Antibody Fv designs against the maintenance system killer protein

The starting design is an antibody Fv that sits on its target, the maintenance system killer protein, mainly through its heavy-chain loops. All structures and binding outcomes here are computed, not measured.

Target: MQRTAYHINEVLKLLDKAKDDGATVNMKAWTQDGQTIDYTGWLVRGGSWRGGFHRLVNPANGEVRTVPDIFIFNFLGKPVYL

Starting design: VH: QVQLVQSGAEVKKPGSSVKVSCKASGGPISVYTISWVRQAPGQGLEWMGWINLLSDRTNYAQKFQGRVIITADESSNTAYMELNSLKSEDTAVYYCAKAARTKYTPDSPSPTIYFDIWGQGTMVTVSS VL: DIVLTQTPLSLPVSLGDQASISCRSSQSLQLSKGNTRLHWYLQKPGQSPKLLIYKASNRESGVPDRFSGSGSGTDFTLKISRVEAEDLGVYFCSQGLFNSGVTFGAGTKLELK

Folding the sequences together gives this model.
Amino acid sequence: MQRTAYHINEVLKLLDKAKDDGATVNMKAWTQDGQTIDYTGWLVRGGSWRGGFHRLVNPANGEVRTVPDIFIFNFLGKPVYL
Amino acid sequence: QVQLVQSGAEVKKPGSSVKVSCKASGGPISVYTISWVRQAPGQGLEWMGWINLLSDRTNYAQKFQGRVIITADESSNTAYMELNSLKSEDTAVYYCAKAARTKYTPDSPSPTIYFDIWGQGTMVTVSS
Amino acid sequence: DIVLTQTPLSLPVSLGDQASISCRSSQSLQLSKGNTRLHWYLQKPGQSPKLLIYKASNRESGVPDRFSGSGSGTDFTLKISRVEAEDLGVYFCSQGLFNSGVTFGAGTKLELK
């Protein structure tokens, strides 16, 4: 059965696994001002349970971005639902 | 382009320690998994362990557990391998190597690891 | 502990020959459909190993198309369709997972007759 979507809680668990495995993820997220950012081929550095965010790292330059968990709307090419 | 440049050859006495450095360029070491692999003269390749700074994890081959320490320093962009209690059978060329990035897939229990960039090697000779 | 057995250990060839190198694993190296944890390296004399083939059949960037990898499960083959002088050296297969580590085969020396 091919997956058609991810629940956000699944995404968060999978982000933590990708971090531990040193694997890249493909995801997209909104910004606070309503724009979108494409995190294709980014690494996961960590996150905060209480803060509701994860940090992504661009492997090309080491740039770190903090992404609110609820702004993630696409993961591994599939939609994310809350 | 990512490059790995290692420290120079060393001659050591049995019972001493050696620390080989591996300096990365072309990107920050914090986003790499760096492995160490050795090759005794005329012999095959032997994996020693890796470090991953993102997860703050190391993994050592059982043969070297307790004798090898793999570290990295983000400020100098350098990984290190220290091998303690040297014996003559530790005479080898020591390579650092960068693991190729693999895309996360949820249906695989662990990513495969293979090395797309290798350092030039460091000869360590252990003799009286 | 996964053991990789390479045959032959030495492979004398003439330039232009086809060469075939086998790697057999003590356990299946299949991770999922189309995803295999078996890789090939070439070590030319006096040089570091270089990646040739990853995940059994994928050529690394810059590797000539005369190199091909095949196989699944426990039996894997590296083929060179027309050996050139730059292809001489020792070929290693390897397997690995982040969680369990890496092992290498003993190597196959490709050398002139």

Binder residues carry the prefix H: (heavy) or L: (light), target residues have none, and numbering is sequential along each chain.

In CDR-H3, H:Thr102 and H:Tyr104 pair their backbones with that of Thr24, and the tyrosine lies against Leu14, Lys17, Ala18 and Ala23. H:Pro106 meets Leu14 and Leu76. H:Val31, H:Leu54 and H:Arg101 cover a patch around Leu43, Arg45 and Pro59. H:Arg57 hydrogen-bonds to the Asp20 backbone, and framework H:Glu74 forms a salt bridge with Arg45.

Design 1. The H:Asp56Glu/H:Lys103Thr/L:Phe98Tyr variant, built from the starting design, is predicted to be the stronger binder. In CDR-H3, a lysine that only skims the surface gives way to a short threonine that hydrogen-bonds to Thr24. In CDR-L3, tyrosine rests on Asp20, Asp21 and Gly22, where phenylalanine merely grazed Asp21; its hydroxyl may suit this polar edge. H:Glu56 makes no lasting contact. Individual contributions are unresolved, and all three mutations carry forward in the incumbent, the best design so far.

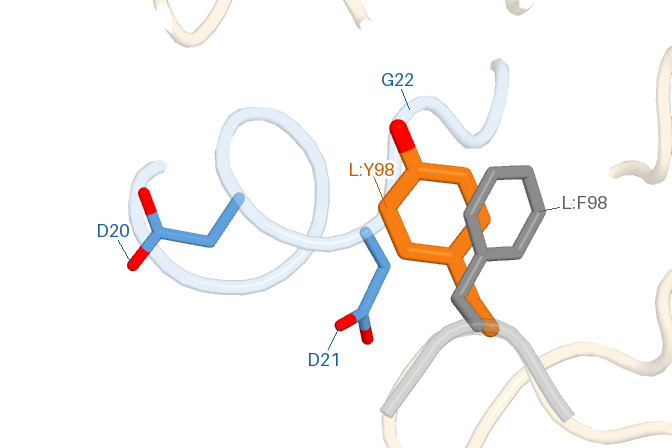
L:Phe98Tyr beside Asp20, Asp21 and Gly22, with the old side chain gray, the new one orange and target residues blue. The close-ups each come from a single predicted structure, whose polar contacts are dashed; a bond that most other predictions lack is treated as absent in the text.

Design 2. With H:Leu54Ala/H:Thr103Gln/H:Tyr104Pro, predicted association deteriorates sharply relative to the incumbent. The binder cannot be placed reliably, so only the old contacts offer clues. Alanine shortens a CDR-H2 side chain that covered Leu43, Arg45 and Val57, and glutamine replaces the threonine bonded to Thr24. Proline lacks both an aromatic ring and a backbone NH, which could undo the packing and backbone pairing of H:Tyr104.

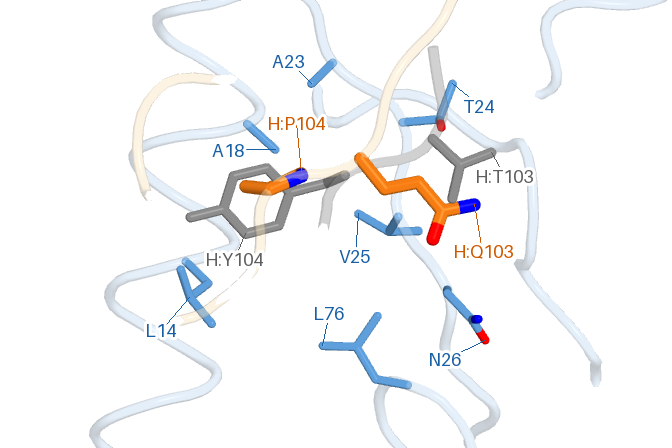
H:Tyr104Pro/H:Thr103Gln with target residues including Leu14, Ala18, Ala23 and Thr24.

Design 3. For H:Arg57Lys/H:Pro109Leu, binding is expected to rise greatly. In CDR-H2, lysine forms a salt bridge with Asp20, which the incumbent's arginine only brushes. In CDR-H3, leucine keeps the backbone hydrogen bond to Lys17 and adds hydrophobic contact with Leu14. H:Tyr104 leaves Leu14 and gains hydrogen bonds to Lys17. Charge pairing and nonpolar burial may both help, and this design becomes the incumbent.

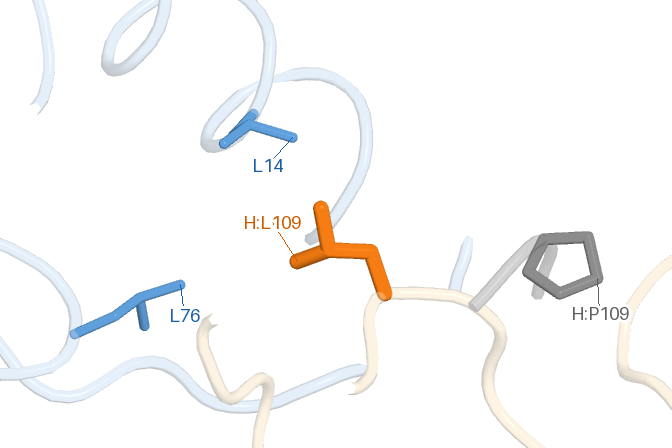
H:Pro109Leu with Leu14 and Leu76, the old binder overlaid on the new pose.

Design 4. Versus the incumbent, H:Pro28Ile/H:Ser30Ile/H:Ser108Asn is predicted to bind far better. None of the replaced residues held a stable contact. In CDR-H1, H:Ile28 now rests against Asn61 and H:Ile30 grazes Arg45, while H:Asn108 in CDR-H3 stays free. These modest additions hardly explain so large a gain, though replacing proline might also let the loop settle differently. All three mutations pass into the new incumbent.

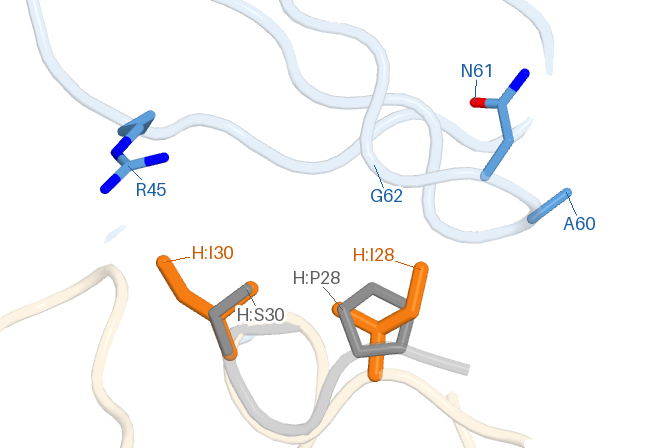
H:Pro28Ile/H:Ser30Ile with Arg45, Ala60, Asn61 and Gly62.

Design 5. Built from the incumbent, H:Thr102Asn/H:Ser110Gln/H:Ile113Leu is modelled as neither a stronger nor a weaker binder. Among these CDR-H3 mutations, asparagine preserves the pairing with Thr24, plausibly because it uses only backbone atoms. Glutamine drops a faint touch on Lys17, and H:113 remains off the target. H:Thr103 loses Val25 and L:Tyr98 loses Asp21 without evident cost. The incumbent stays.

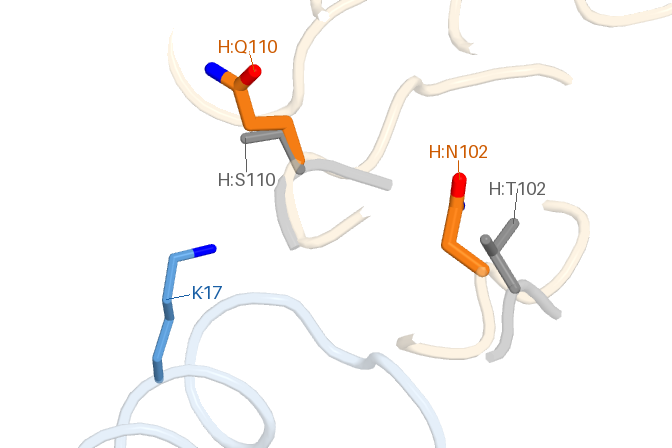
H:Thr102Asn/H:Ser110Gln with Lys17.

Design 6. With H:Ile28Tyr/H:Ser110Pro, computed association weakens greatly. Tyrosine meets Asn61 as isoleucine did, and proline gives up the light Lys17 contact that seemed dispensable in design 5. Elsewhere, H:Tyr104 loses a hydrogen bond to Lys17, and H:Pro106 leaves Arg3 and Leu76. Proline's restricted backbone may distort CDR-H3, although the bulkier tyrosine could share responsibility. Neither mutation is kept.

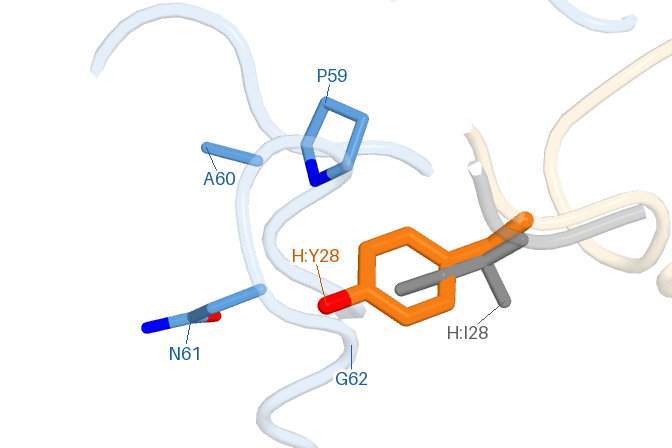
H:Ile28Tyr with Pro59, Ala60, Asn61 and Gly62.

Design 7. For H:Thr102Asn/H:Ser110Gln, binding is expected to hold. The backbone pairing with Thr24 persists, and glutamine skims Lys17 much as serine does. This is design 5 without H:Ile113Leu, so that mutation appears to matter little. The incumbent is unchanged.

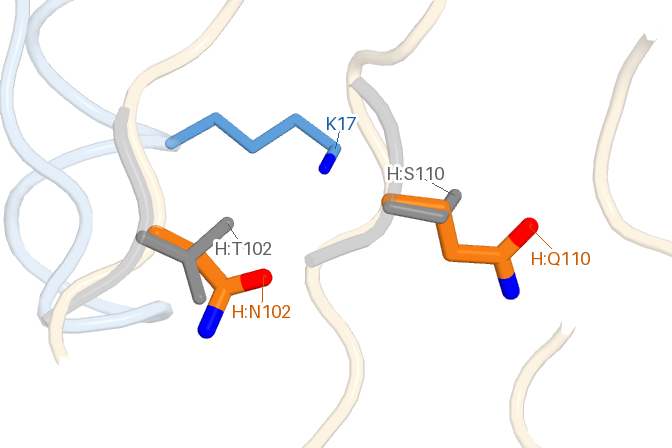
H:Thr102Asn/H:Ser110Gln shown with target Lys17.

Design 8. Versus the incumbent, H:Ile30Leu/H:Thr103Arg/H:Tyr104His is predicted to bind far worse. The incumbent's H:Tyr104 hydrogen-bonds to Lys17, Asp21 and the backbones of Lys17, Ala18 and Thr24. Histidine retains much of the packing but bonds only to Asp21, perhaps because it is too short to span the site. Arginine forfeits threonine's hydrogen bond to Thr24 and its contact with Val25, while H:Leu30 still grazes Arg45. The CDR-H3 losses are the likelier cause.

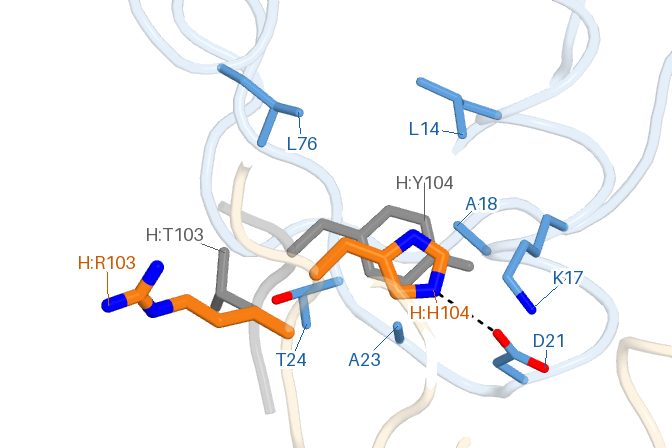
H:Tyr104His/H:Thr103Arg with target residues including Lys17, Ala18, Asp21 and Thr24.

Design 9. The H:Ser55Ala/H:Thr103Tyr/L:Tyr98Gln variant of the incumbent is predicted to be much the weaker binder. H:Tyr103 leans on Thr24 but lacks threonine's hydrogen bond and Val25 contact, suggesting that a hydroxyl serves here only when close to the backbone. In CDR-H2, alanine loosens serine's contact with Lys19, while L:Gln98 still meets Asp21. The loss cannot be assigned to one mutation.

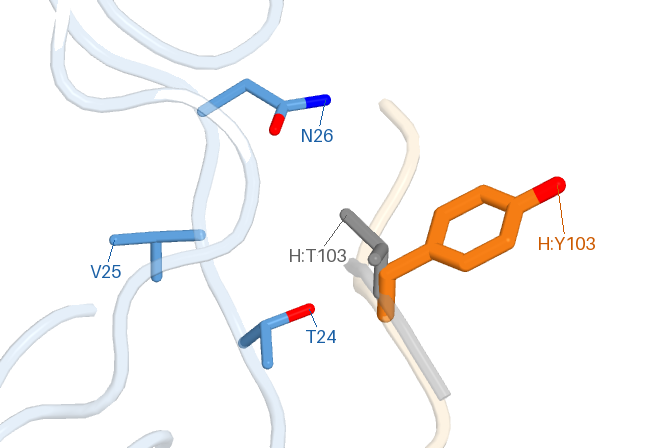
H:Thr103Tyr with Thr24, Val25 and Asn26.

Design 10. With H:Tyr32Asn/H:Thr102Asn/L:Gly101Ser, modelled association seems to hold. Neither H:32 in CDR-H1 nor L:101 in CDR-L3 engages the target steadily, before or after, and H:Asn102 maintains the Thr24 pairing. The salt bridge from H:Lys57 to Asp20 disappears, so it may not be essential. The incumbent remains.

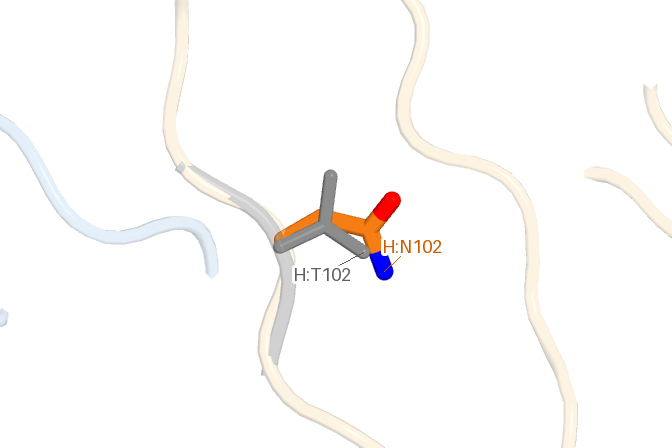
H:Thr102Asn, with no target residue near enough to draw.

Design 11. For H:Thr102Ser/H:Tyr104Asn/L:Tyr98Asp, binding is expected to fall steeply. Serine preserves its backbone pairing, but the small H:Asn104 keeps only a hydrogen bond to Asp21 and contact with Ala23. L:Asp98 puts a negative charge beside Asp21, where repulsion is likely. H:Lys57 also loses its salt bridge, and H:Pro106 leaves Arg3 and Lys78. Both tyrosine replacements plausibly contribute.

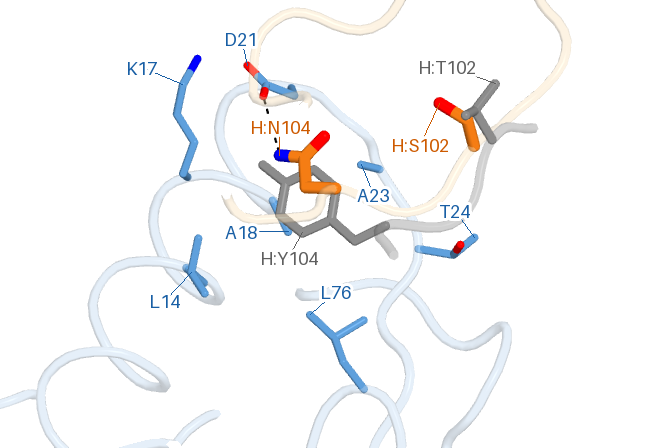
H:Tyr104Asn/H:Thr102Ser with target residues including Lys17, Asp21, Ala23 and Thr24.

Design 12. Versus the incumbent, H:Thr102Asn/H:Asp107Glu/H:Ser110Gln is predicted to bind about equally well. Neither acidic residue at H:107 in CDR-H3 finds a stable partner on the target, and the Thr24 pairing survives. As in design 5, H:110 slips off Lys17 and L:Tyr98 off Asp21 with no apparent penalty. Nothing is carried forward.

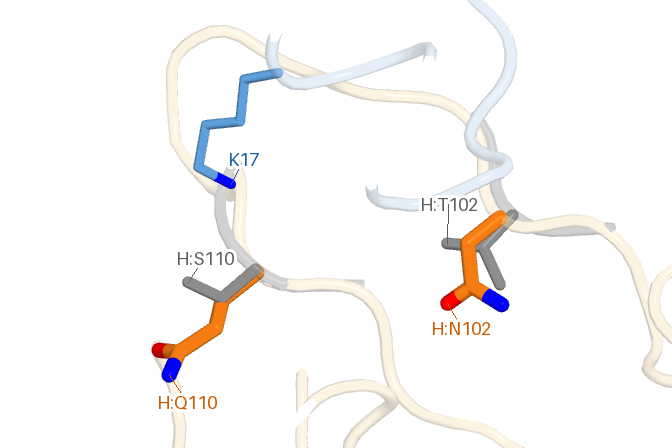
H:Thr102Asn/H:Ser110Gln alongside Lys17.

Design 13. Made from the incumbent, the H:Asp107Glu/H:Ser110Gln variant is computed to bind neither more nor less strongly. Glutamate stays clear of the target and glutamine only brushes Lys17. Lengthening these polar side chains seems to offer nothing new, and the incumbent stands.

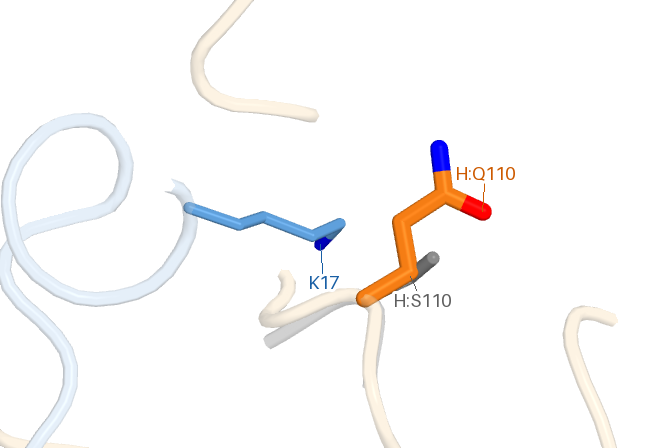
H:Ser110Gln with Lys17.

Design 14. With H:Tyr32Asn/L:Gly101Ser, predicted association is essentially unchanged. Both positions again lack lasting contacts. In CDR-L3, L:Tyr98 gains contact with Gly22 and L:Asn99 hydrogen-bonds to Asp21, but these additions bring no clear benefit, and the mutations are not retained.

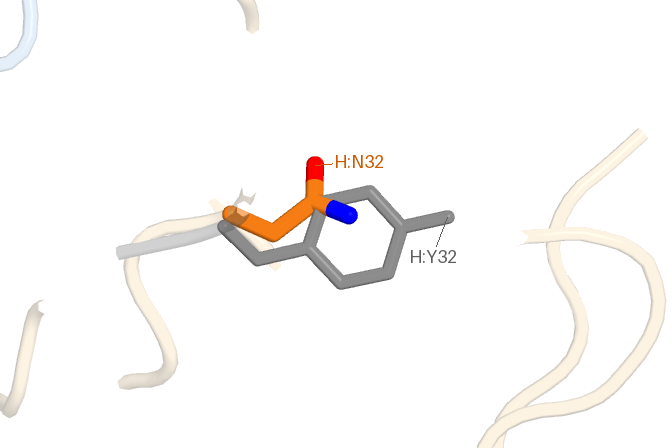
H:Tyr32Asn, with no target residue within drawing distance.

Design 15. For H:Lys57Thr/H:Pro106Ser/H:Pro111Leu, binding is expected to drop far below the incumbent's. Neutral threonine cannot form the Asp20 salt bridge. In CDR-H3, serine keeps Lys78 but loses proline's contacts with Arg3 and Leu76, while H:111 shifts from Asp21 to Ala23. Since design 10 tolerates losing the salt bridge, reduced packing and rigidity in CDR-H3 may matter more, though no variant separates these effects.

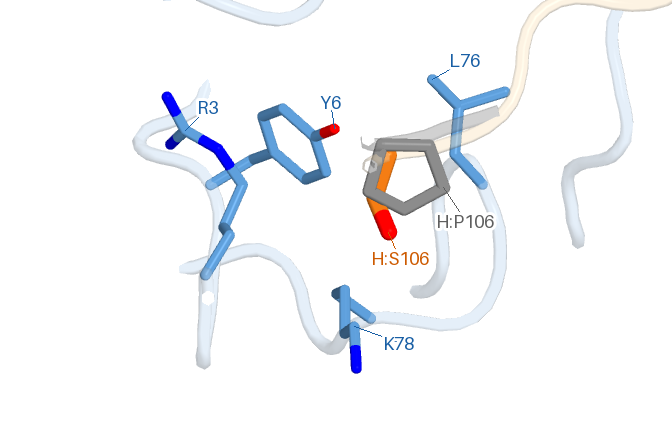
H:Pro106Ser with Arg3, Tyr6, Leu76 and Lys78.

Design 16. Versus the incumbent, H:Pro106Gly/H:Leu109Tyr/L:Tyr98Lys is modelled as binding much worse. Glycine only skims Tyr6 and Leu76, where proline sat against Arg3, Leu76 and Lys78. H:Tyr109 loses leucine's Leu14 contact and backbone hydrogen bond to Lys17. L:Lys98 touches Asp21 without forming a salt bridge. H:Thr103 loses Val25 and H:Tyr104 a hydrogen bond to Lys17, suggesting that added flexibility and bulk unsettle the loop.

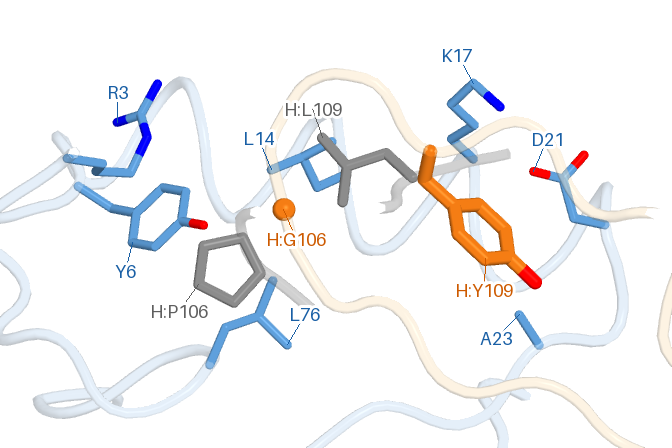
H:Pro106Gly/H:Leu109Tyr with target residues including Arg3, Tyr6, Leu14, Lys17 and Leu76.

Design 4 is the best overall, with a confidently modelled interface and predicted binding far stronger than the start's. It carries H:Pro28Ile/H:Ser30Ile/H:Asp56Glu/H:Arg57Lys/H:Lys103Thr/H:Ser108Asn/H:Pro109Leu/L:Phe98Tyr.

Final design: VH: QVQLVQSGAEVKKPGSSVKVSCKASGGIIIVYTISWVRQAPGQGLEWMGWINLLSEKTNYAQKFQGRVIITADESSNTAYMELNSLKSEDTAVYYCAKAARTTYTPDNLSPTIYFDIWGQGTMVTVSS VL: DIVLTQTPLSLPVSLGDQASISCRSSQSLQLSKGNTRLHWYLQKPGQSPKLLIYKASNRESGVPDRFSGSGSGTDFTLKISRVEAEDLGVYFCSQGLYNSGVTFGAGTKLELK

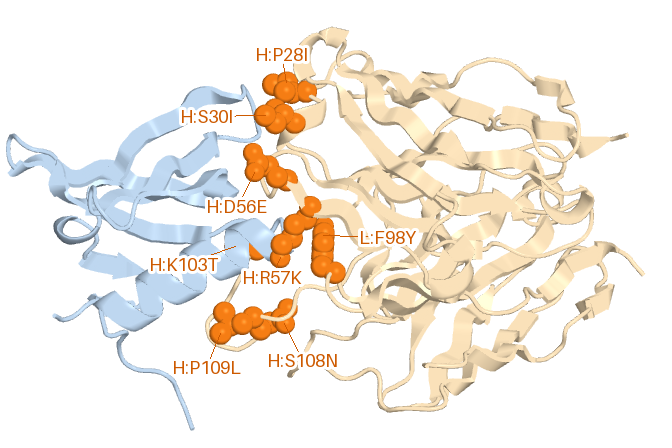
The final complex, with the target pale blue, the binder pale orange and side chains that differ from the start as orange spheres.

The predictions favor a CDR-H3 that pairs its backbone with Thr24 and covers the target helix from Leu14 to Asp21. Because mutations come in groups, preferences at single positions are inferences. The core appears to need a small hydrogen-bonding threonine at H:103, tyrosine's ring and reach at H:104, proline against Leu76 at H:106, and an aliphatic leucine against Leu14 at H:109. Around it, the favored design has isoleucines at H:28 and H:30, nonpolar H:Val31 and H:Leu54 over Leu43, H:Lys57 near Asp20, and H:Pro111 and L:Tyr98 beside Asp21.

The tested changes at H:32, H:107, H:113 and L:101 look neutral, as do H:Asn102 and H:Gln110. The predictions argue against long or bulky residues at H:103, smaller ones at H:104, removing proline at H:106 or adding it at H:110, an aromatic ring at H:109, and an acidic side chain facing Asp21.